Student: Which surface does this nanobody cover on its target, a DUF2947 family protein from Listeria?

Target: MENNVDRDNKYVNIEDFDLSWYFNVEGIKMSDEEMKYIKPLAKAYSSKMWEKYISHRHLHFEQLDSEDKLPPLARMDYNWLDDLDNGLYENFSNYLLRNINYHQQDTVLAFWLKDYAVETEWRFFIKHWSEFLFDQGVVLINVSSEQFLMFCSNGTLFKGVNSLN

Starting binder: EVQLVESGGGLVQAGGSLRLSCAASGFTVRSRVMGWYRQAPGKQRVVVASIFPRGGTTYPDSVKGRFTISRDNAKNTVYLQMNSLKPEDTAVYYCAKFHLLEEFGLHHWGQGTQVTVSS

Folding the sequences together gives this model.
């Protein structure tokens, strides 16, 4: 079986993505239009982007330490797992809208692991955050600004410190 | 500490039904992806049902329509209803809280519960 990384392929079809069940579960359905904006990364490209921005040493964000590439992180005073546990999905969507200064159409990469990531737009991540976050933390990179969010598996949220502000 | 205790296995004739239970402690099943896995003799452990925080479910084709995963959030318990059982469903069944690293590595499942389907 050939690895599609050799031709600079960045993406795989959703049907070939091992974690596609995150988005295609019975009883939970993103619209067909929204699914066009969920672009799973090929494993080799995901690994390259992880190594570029996050870590060449580790596979998972909970393994990261001060020798990895992430910028300094500031803890935000919010726990998203509480909203998930109580079914209050709009609360965290609204929190993100109010507290994270990204543009709605900004391209973001959401990583669960070094070789498991999707590209999407910020607006779809914030609308559907509970499809991305269910006890499996995420490192999110805004590609345009190289800003970072870390959604930890215990529900804490960290924001990369922006040196310009 | 996370604990999962499976029960409800046994011997059943082909075409019969069983209901497995998984009592969870140390976390809330409501907010997690929970699953049932099985391991037949000489085979790898494979997922046979998953349930998501919002209640969505997934099943591989081999059991779709016959197996139903559900949960009772008040009892913090996950169930697997198995209908129209076939001899190839014979396996040890394990309940799991989903975690990506567990998917790709060795993990301690509890003792599991044996399901044996006689022809």
């Amino acid at each position: 079986m050939e690895n599609n990384v050799d031709r600079d392929n960045k993406y795989v079809n959703i049907e070939d993505f091992d974690l596609s069940w995150y988005f295609n579960v019975e009883g939970i359905k993103m619209s067909d239009e929204e699914m066009k904006y969920i672009k799973p990364l090929a494993k080799a490209y995901s690994s390259k982007m992880w190594e570029k921005y996050i870590s060449h040493r580790h596979l998972h964000f909970e393994q990261l330490d001060s020798e990895d590439k992430l910028p300094p992180l500031a803890r935000m005073d919010y726990n998203w797992l509480d909203d998930l546990d109580n079914g209050l999905y709009e609360n965290f969507s609204n929190y993100l809208l109010r507290n994270i200064n990204y543009h709605q159409q900004d391209t973001v990469l959401a990583f669960w692991l070094k070789d498991y990531a999707v590209e999407t737009e910020w607006r779809f991540f914030i609308k559907h955050w509970s499809e991305f976050l269910f006890d499996q933390g995420v490192v999110l990179i805004n590609v345009s600004s190289e800003q970072f969010l870390m959604f930890c598996s215990n529900g804490t949220l960290f924001k990369g410190v922006n040196s310009l502000n | 500490e996370v604990q999962l205790v499976e029960s409800g296995g046994g011997l059943v004739q082909a075409g019969g039904s069983l209901r497995l239970s998984c009592a969870a402690s140390g976390f809330t099943v409501r907010s997690r992806v929970m699953g049932w896995y099985r391991q037949a003799p000489g085979k790898q452990r494979v997922v046979v049902a998953s349930i998501f925080p919002r209640g969505g479910t997934t099943y591989p084709d081999s059991v779709k329509g016959r197996f139903t995963i559900s949960r009772d959030n008040a009892k913090n318990t996950v169930y697997l209803q198995m209908n129209s059982l076939k001899p190839e469903d014979t396996a040890v069944y394990y309940c799991a809280k989903f975690h990506l690293l567990e998917e790709f590595g060795l993990h301690h499942w509890g003792q599991g519960t044996q399901v044996t389907v006689s022809s």

Tutor: The modelled site spans helices, strands and loops, mixing aromatic side chains with acidic ones. Every structure here, like every gain, loss or tie, is computed rather than measured. Numbering is sequential along each chain, and changes are always in the binder.

Student: If the binder carried Pro53Val/Phe98Arg/His99Ser, would its predicted binding get stronger?

Tutor: Yes, it is predicted to get much stronger. The starting design has no reliable placement. Now Val53 in CDR2 rests on target Phe134, while in CDR3, Arg98 lies against target Trp21 and Ser99 hydrogen-bonds to target Asp135. The changes share the credit, and all enter the running best.

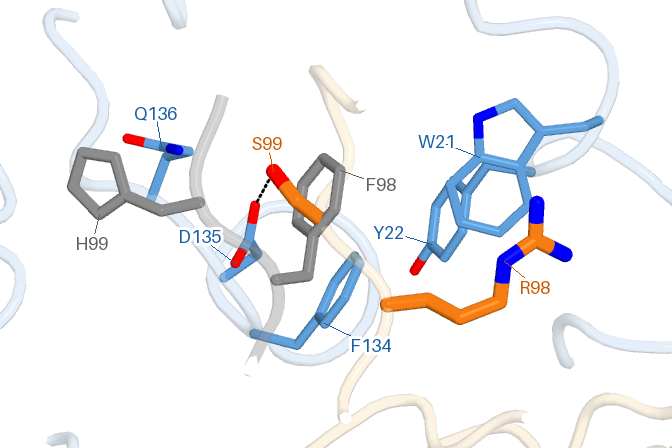
Phe98Arg/His99Ser, old side chains gray and new orange, with target residues including Trp21, Phe134 and Asp135 in blue. Here and below, any dashes link polar atoms that lie close in one sampled model; the discussion ignores those that don't recur across predictions.

Student: What is expected of Leu100Pro relative to the running best?

Tutor: Binding is likely much impaired. Leu100 in CDR3 nestles among target Leu19, Tyr22, Trp112, Phe134 and Asp135, its backbone hydrogen-bonding to Asp135. Proline, lacking an amide hydrogen, loses that bond and the Trp112 and Asp135 packing. Binder Ser99 loses its hydrogen bond too.

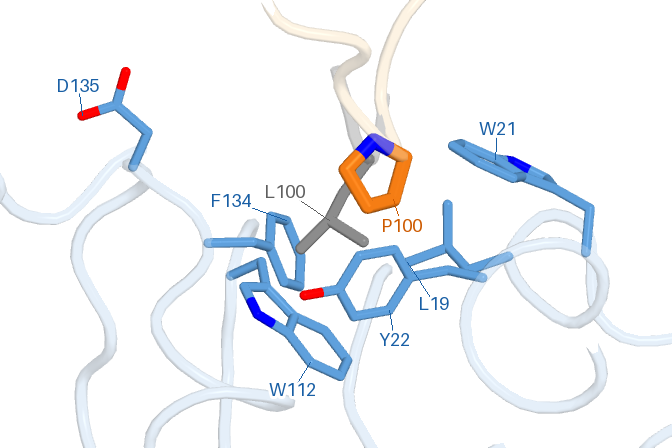
Leu100Pro near target Tyr22, Trp112, Phe134 and Asp135.

Student: Would dropping Leu100His mean missing a better binder?

Tutor: No, predicted binding declines sharply. Histidine keeps the backbone bond and adds a hydrogen bond to target Asp135, but leaves target Tyr22, while binder Leu101 loses target Leu19 and Tyr116. Polar contacts apparently cannot replace this hydrophobic fit.

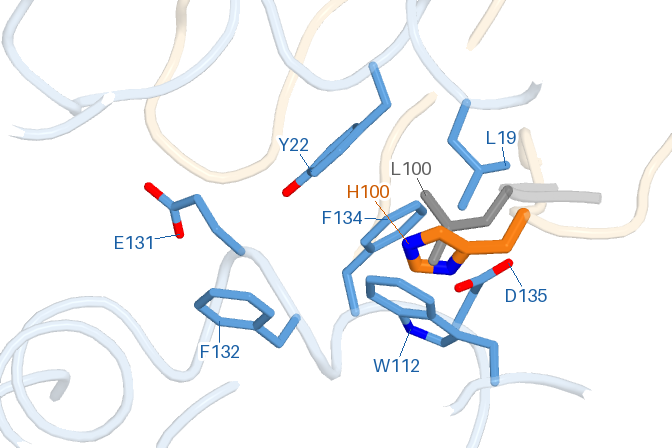
Leu100His among target Tyr22, Trp112, Phe134 and Asp135.

Student: Does Val33Ala strengthen predicted binding?

Tutor: No, it is predicted to get far weaker. Val33 in CDR1 sits against target Trp21, Tyr22 and Phe134. With alanine, no dependable pose emerges, perhaps because a methyl group cannot fill the space between those rings.

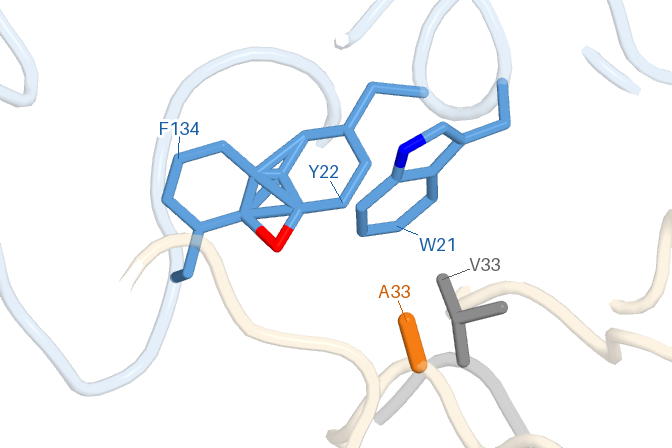
Val33Ala beside target Trp21, Tyr22 and Phe134.

Student: With Phe52Met, would modelled binding get stronger?

Tutor: No, it is expected to weaken. In CDR2, methionine retains target Trp21 and Tyr22 but trades Gly27 and Ile28 for Val25, and binder Thr58 loses target Glu26. The flat ring may fit this loop better.

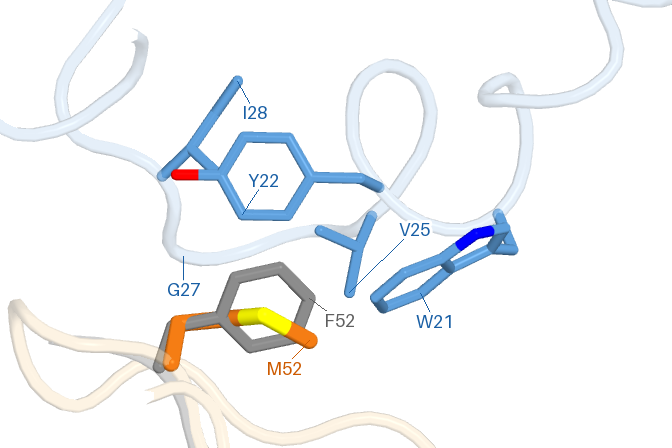
Phe52Met with target Trp21, Tyr22, Val25, Gly27 and Ile28.

Student: How should Leu101Phe compare with the running best?

Tutor: Predicted binding improves. Leucine at this CDR3 position touches target Leu19, Leu113 and Tyr116. Phenylalanine also reaches Trp112 and Gln136, plausibly filling the patch more fully. Binder Leu100 loses target Leu19, while framework Lys64 gains a salt bridge to target Glu26. This change joins the running best.

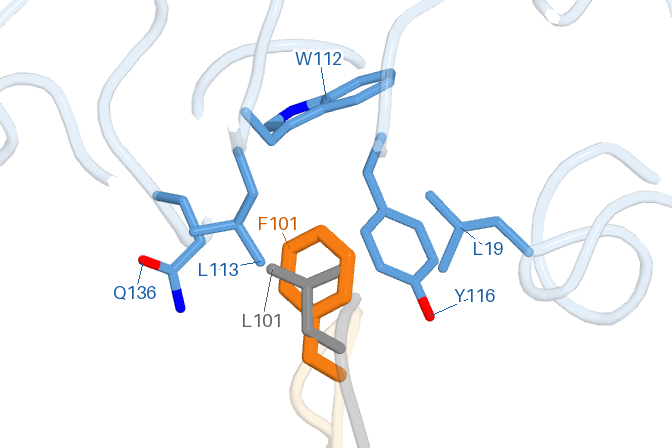
Leu101Phe among target Leu19, Trp112, Leu113, Tyr116 and Gln136.

Student: If I skip Arg98Tyr, do I miss a better binder?

Tutor: No, computed binding falls steeply. Arginine lies against target Trp21, whereas the tyrosine variant cannot be placed reliably. A flexible, positive side chain may suit that electron-rich ring.

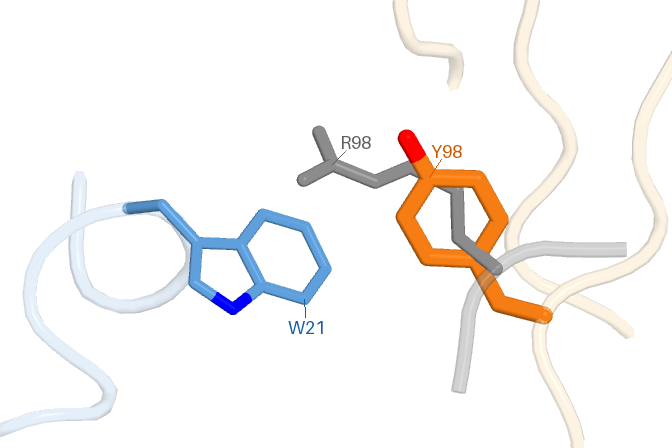
Arg98Tyr laid onto the earlier design's pose, beside target Trp21.

Student: Does Glu103Pro strengthen modelled binding?

Tutor: No, it is expected to stay about the same. Glu103 in CDR3 sits near the like charge of target Asp18. Proline makes no lasting contact, and binder Phe104 loses target Tyr116, possibly offsetting any relief from repulsion. The running best keeps glutamate.

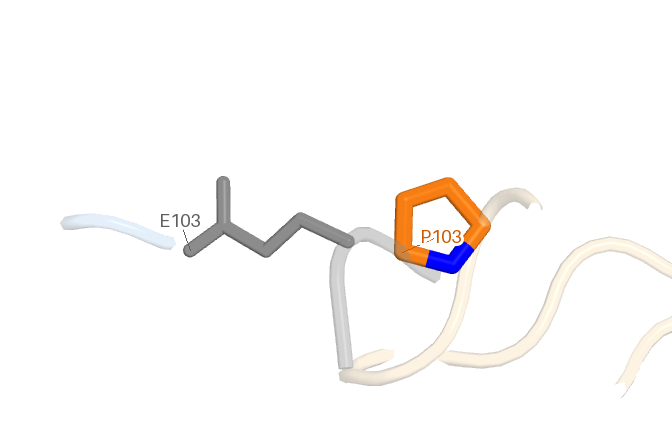
Glu103Pro, with the old binder laid onto the new pose and no target residue close enough to draw.

Student: If the binder carried Phe104Leu, would predicted binding tighten?

Tutor: No, the prediction is about the same. This CDR3 ring leans on target Tyr116, while leucine only grazes target Leu113, suggesting that the ring's contact is dispensable. The change is not kept.

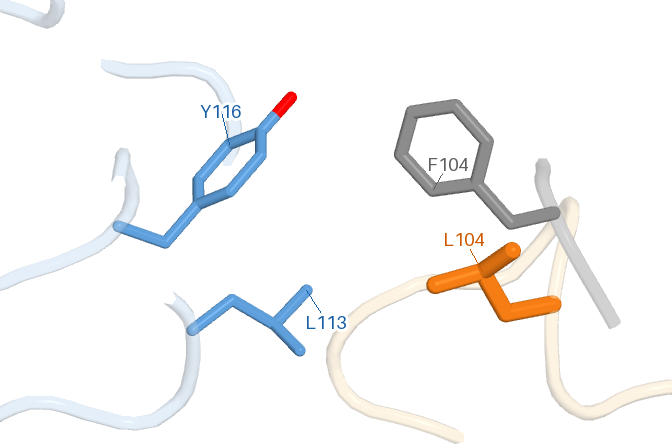
Phe104Leu near target Leu113 and Tyr116.

Student: What is the expected outcome of Ser99Tyr?

Tutor: Binding is likely much impaired. Tyrosine presses on target Asp135 without serine's hydrogen bond. Binder Lys97 gains a salt bridge there, but binder Thr57 and Thr58 lose their contacts with target Glu26, suggesting that the bulk shifts the binder.

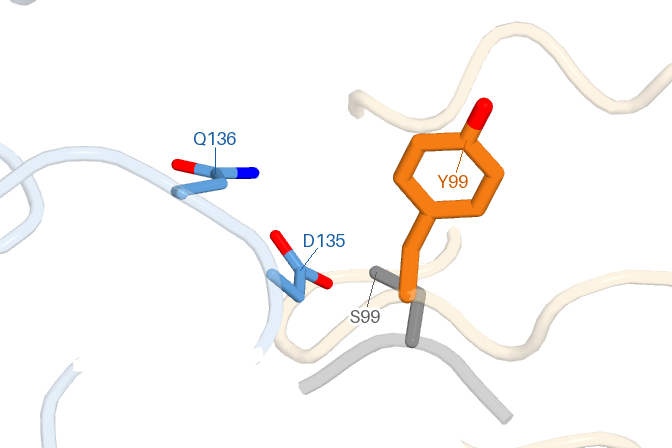
Ser99Tyr beside target Asp135 and Gln136.

Student: Would leaving out Val53Arg/Arg98Phe/Phe104Tyr cost me a better binder?

Tutor: No, predicted binding declines greatly, and no convincing pose remains. In the running best, Val53 touches target Tyr89 and Phe134, with a backbone hydrogen bond to Tyr89. Arginine might crowd that spot, but this step also alters the partners of target Trp21 and Tyr116, so the cause is unresolved.

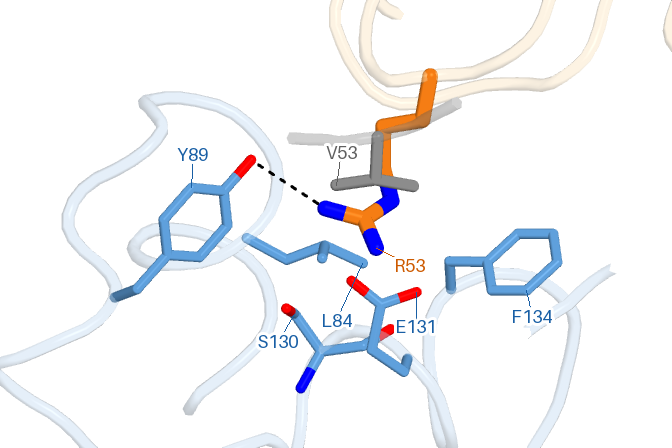
Val53Arg near target Tyr89, Ser130, Glu131 and Phe134.

Student: Does Arg54Trp strengthen computed binding?

Tutor: No, it is predicted to get far weaker. Arg54 in CDR2 lies along target Lys29 and Tyr89. Tryptophan leaves the placement uncertain, perhaps because its rigid rings cannot follow arginine's path.

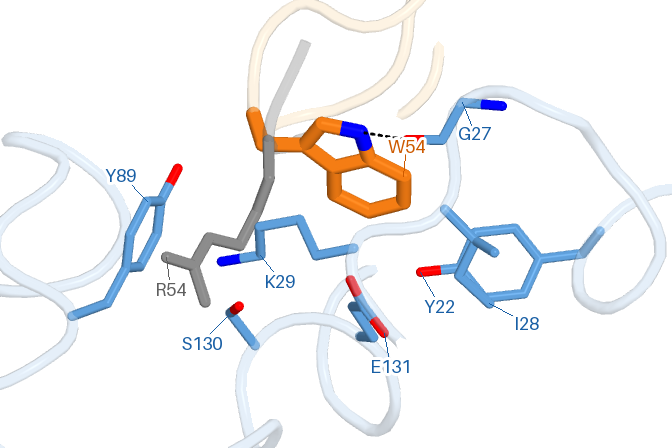
Arg54Trp near target Lys29, Tyr89 and Glu131.

Student: With Ser31Arg/Val33Thr/Gly56Asp, would predicted binding get stronger?

Tutor: No, it is expected to weaken greatly, with no trustworthy pose. Ser31 in CDR1 touches target Leu84 and hydrogen-bonds to Asp85, while Gly56 in CDR2 skims target Glu26, Gly27 and Lys29. Bulk at 31, a hydroxyl among the rings around 33, or an acid near Glu26 could each contribute.

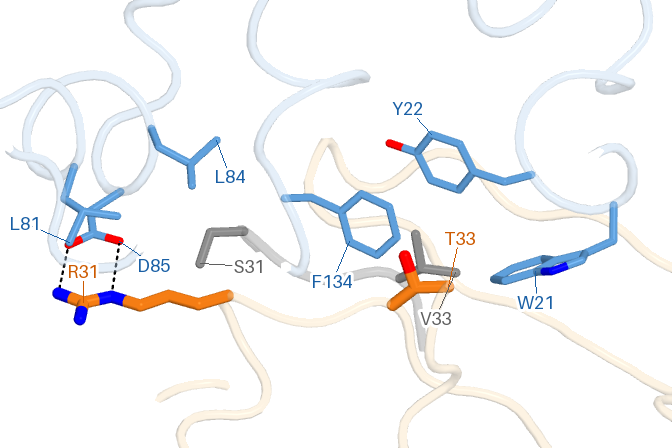
Ser31Arg/Val33Thr with target Trp21, Tyr22, Leu84, Asp85 and Phe134.

Student: How is Thr28Ile/Arg98Glu/Glu103Pro expected to compare with the running best?

Tutor: Binding is likely far poorer, and the pose is unresolved. Thr28 in CDR1 only brushes target Asp85, and Glu103Pro alone is roughly neutral. That makes the charge reversal beside target Trp21 a suspect, though this step does not isolate it.

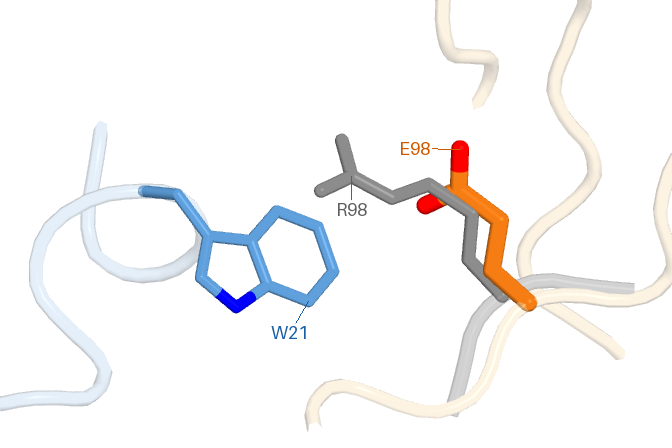
Arg98Glu laid onto the earlier design's pose, beside target Trp21.

Student: Would omitting Phe52Tyr/Arg54Ile/Ser99Arg mean missing a better binder?

Tutor: No, modelled binding drops sharply, leaving no reliable placement. The changes add a hydroxyl to the ring against target Trp21 and Tyr22, shorten the chain along target Tyr89, and replace the serine bonded to target Asp135. Their effects cannot be separated.

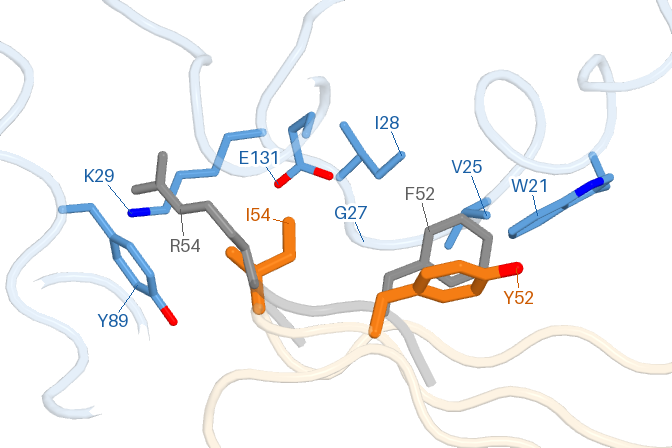
Phe52Tyr/Arg54Ile near target Trp21, Ile28, Lys29 and Tyr89.

Student: Does Leu100Pro/Glu103Pro/Phe104Leu strengthen predicted binding?

Tutor: No, it is computed to be much weaker. Pro100 touches target Leu19 and Phe134 but gives up Tyr22, Trp112 and the backbone bond to Asp135. Binder Pro103 and Leu104 make little contact. Each of those is roughly neutral alone, so Leu100Pro, damaging by itself, is the probable cause.

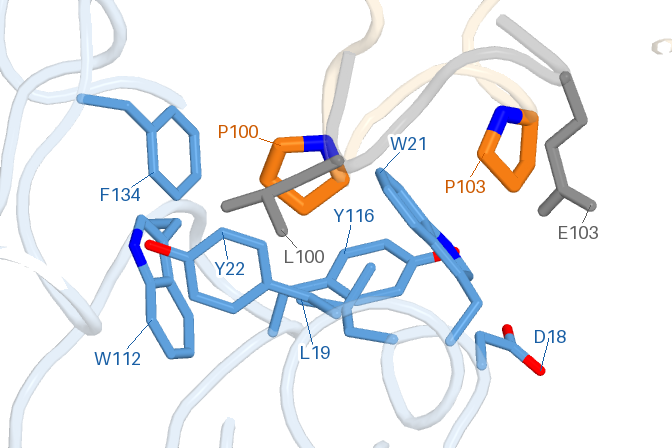
Leu100Pro/Glu103Pro with target Asp18, Leu19, Tyr22, Trp112 and Phe134.

Student: If the binder carried Val53Leu/Ser99Thr/Phe104Ile, would modelled binding get stronger?

Tutor: No, it is predicted to weaken. Leu53 keeps target Phe134 but exchanges Tyr89 for Ser130. Thr99 touches target Asp135 without hydrogen-bonding, and Ile104 leaves target Tyr116 to graze Leu113. Together, even these mild changes seem to disturb the fit.

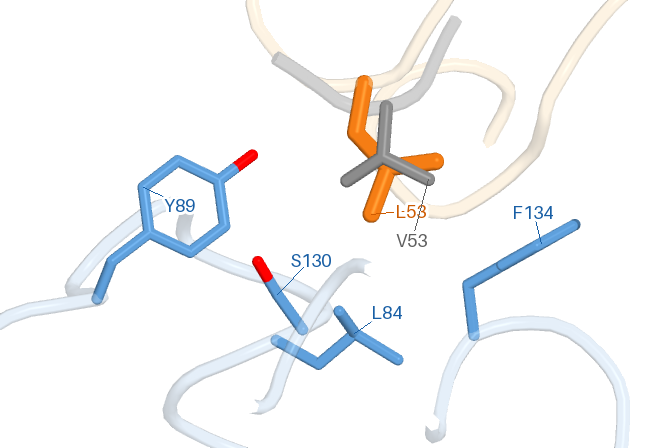
Val53Leu among target Leu84, Tyr89, Ser130 and Phe134.

Student: Which design is best overall?

Tutor: The one carrying Pro53Val/Phe98Arg/His99Ser/Leu101Phe. It is predicted to bind far better than the start, with moderate confidence in its interface.

Final binder: EVQLVESGGGLVQAGGSLRLSCAASGFTVRSRVMGWYRQAPGKQRVVVASIFVRGGTTYPDSVKGRFTISRDNAKNTVYLQMNSLKPEDTAVYYCAKRSLFEEFGLHHWGQGTQVTVSS

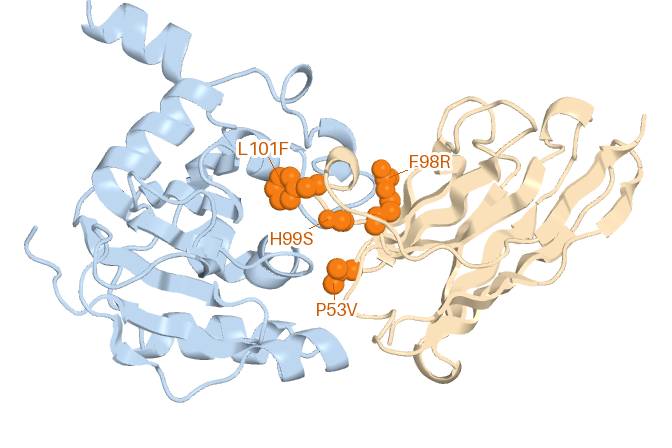
The final complex, target pale blue and binder pale orange, with side chains that differ from the start as orange spheres.

Student: So what does this target want from a binder?

Tutor: The predictions favor closely fitted hydrophobic side chains: Val33, Phe52, Val53 and Leu100 over the cluster of target Trp21, Tyr22 and Phe134, and Phe101 reaching target Trp112 and Tyr116. They also favor long, flexible Arg98 against target Trp21 and Arg54 along target Tyr89. Small polar groups suit the target's acids, with binder Ser31 bonding to Asp85, and binder Ser99 and the Leu100 backbone to Asp135.

Binder positions 103 and 104 look more tolerant. The predictions argue against shrinking Val33, swapping the ring at 52 for methionine, putting proline or histidine at 100, and placing bulky aromatics at 54, 98 or 99.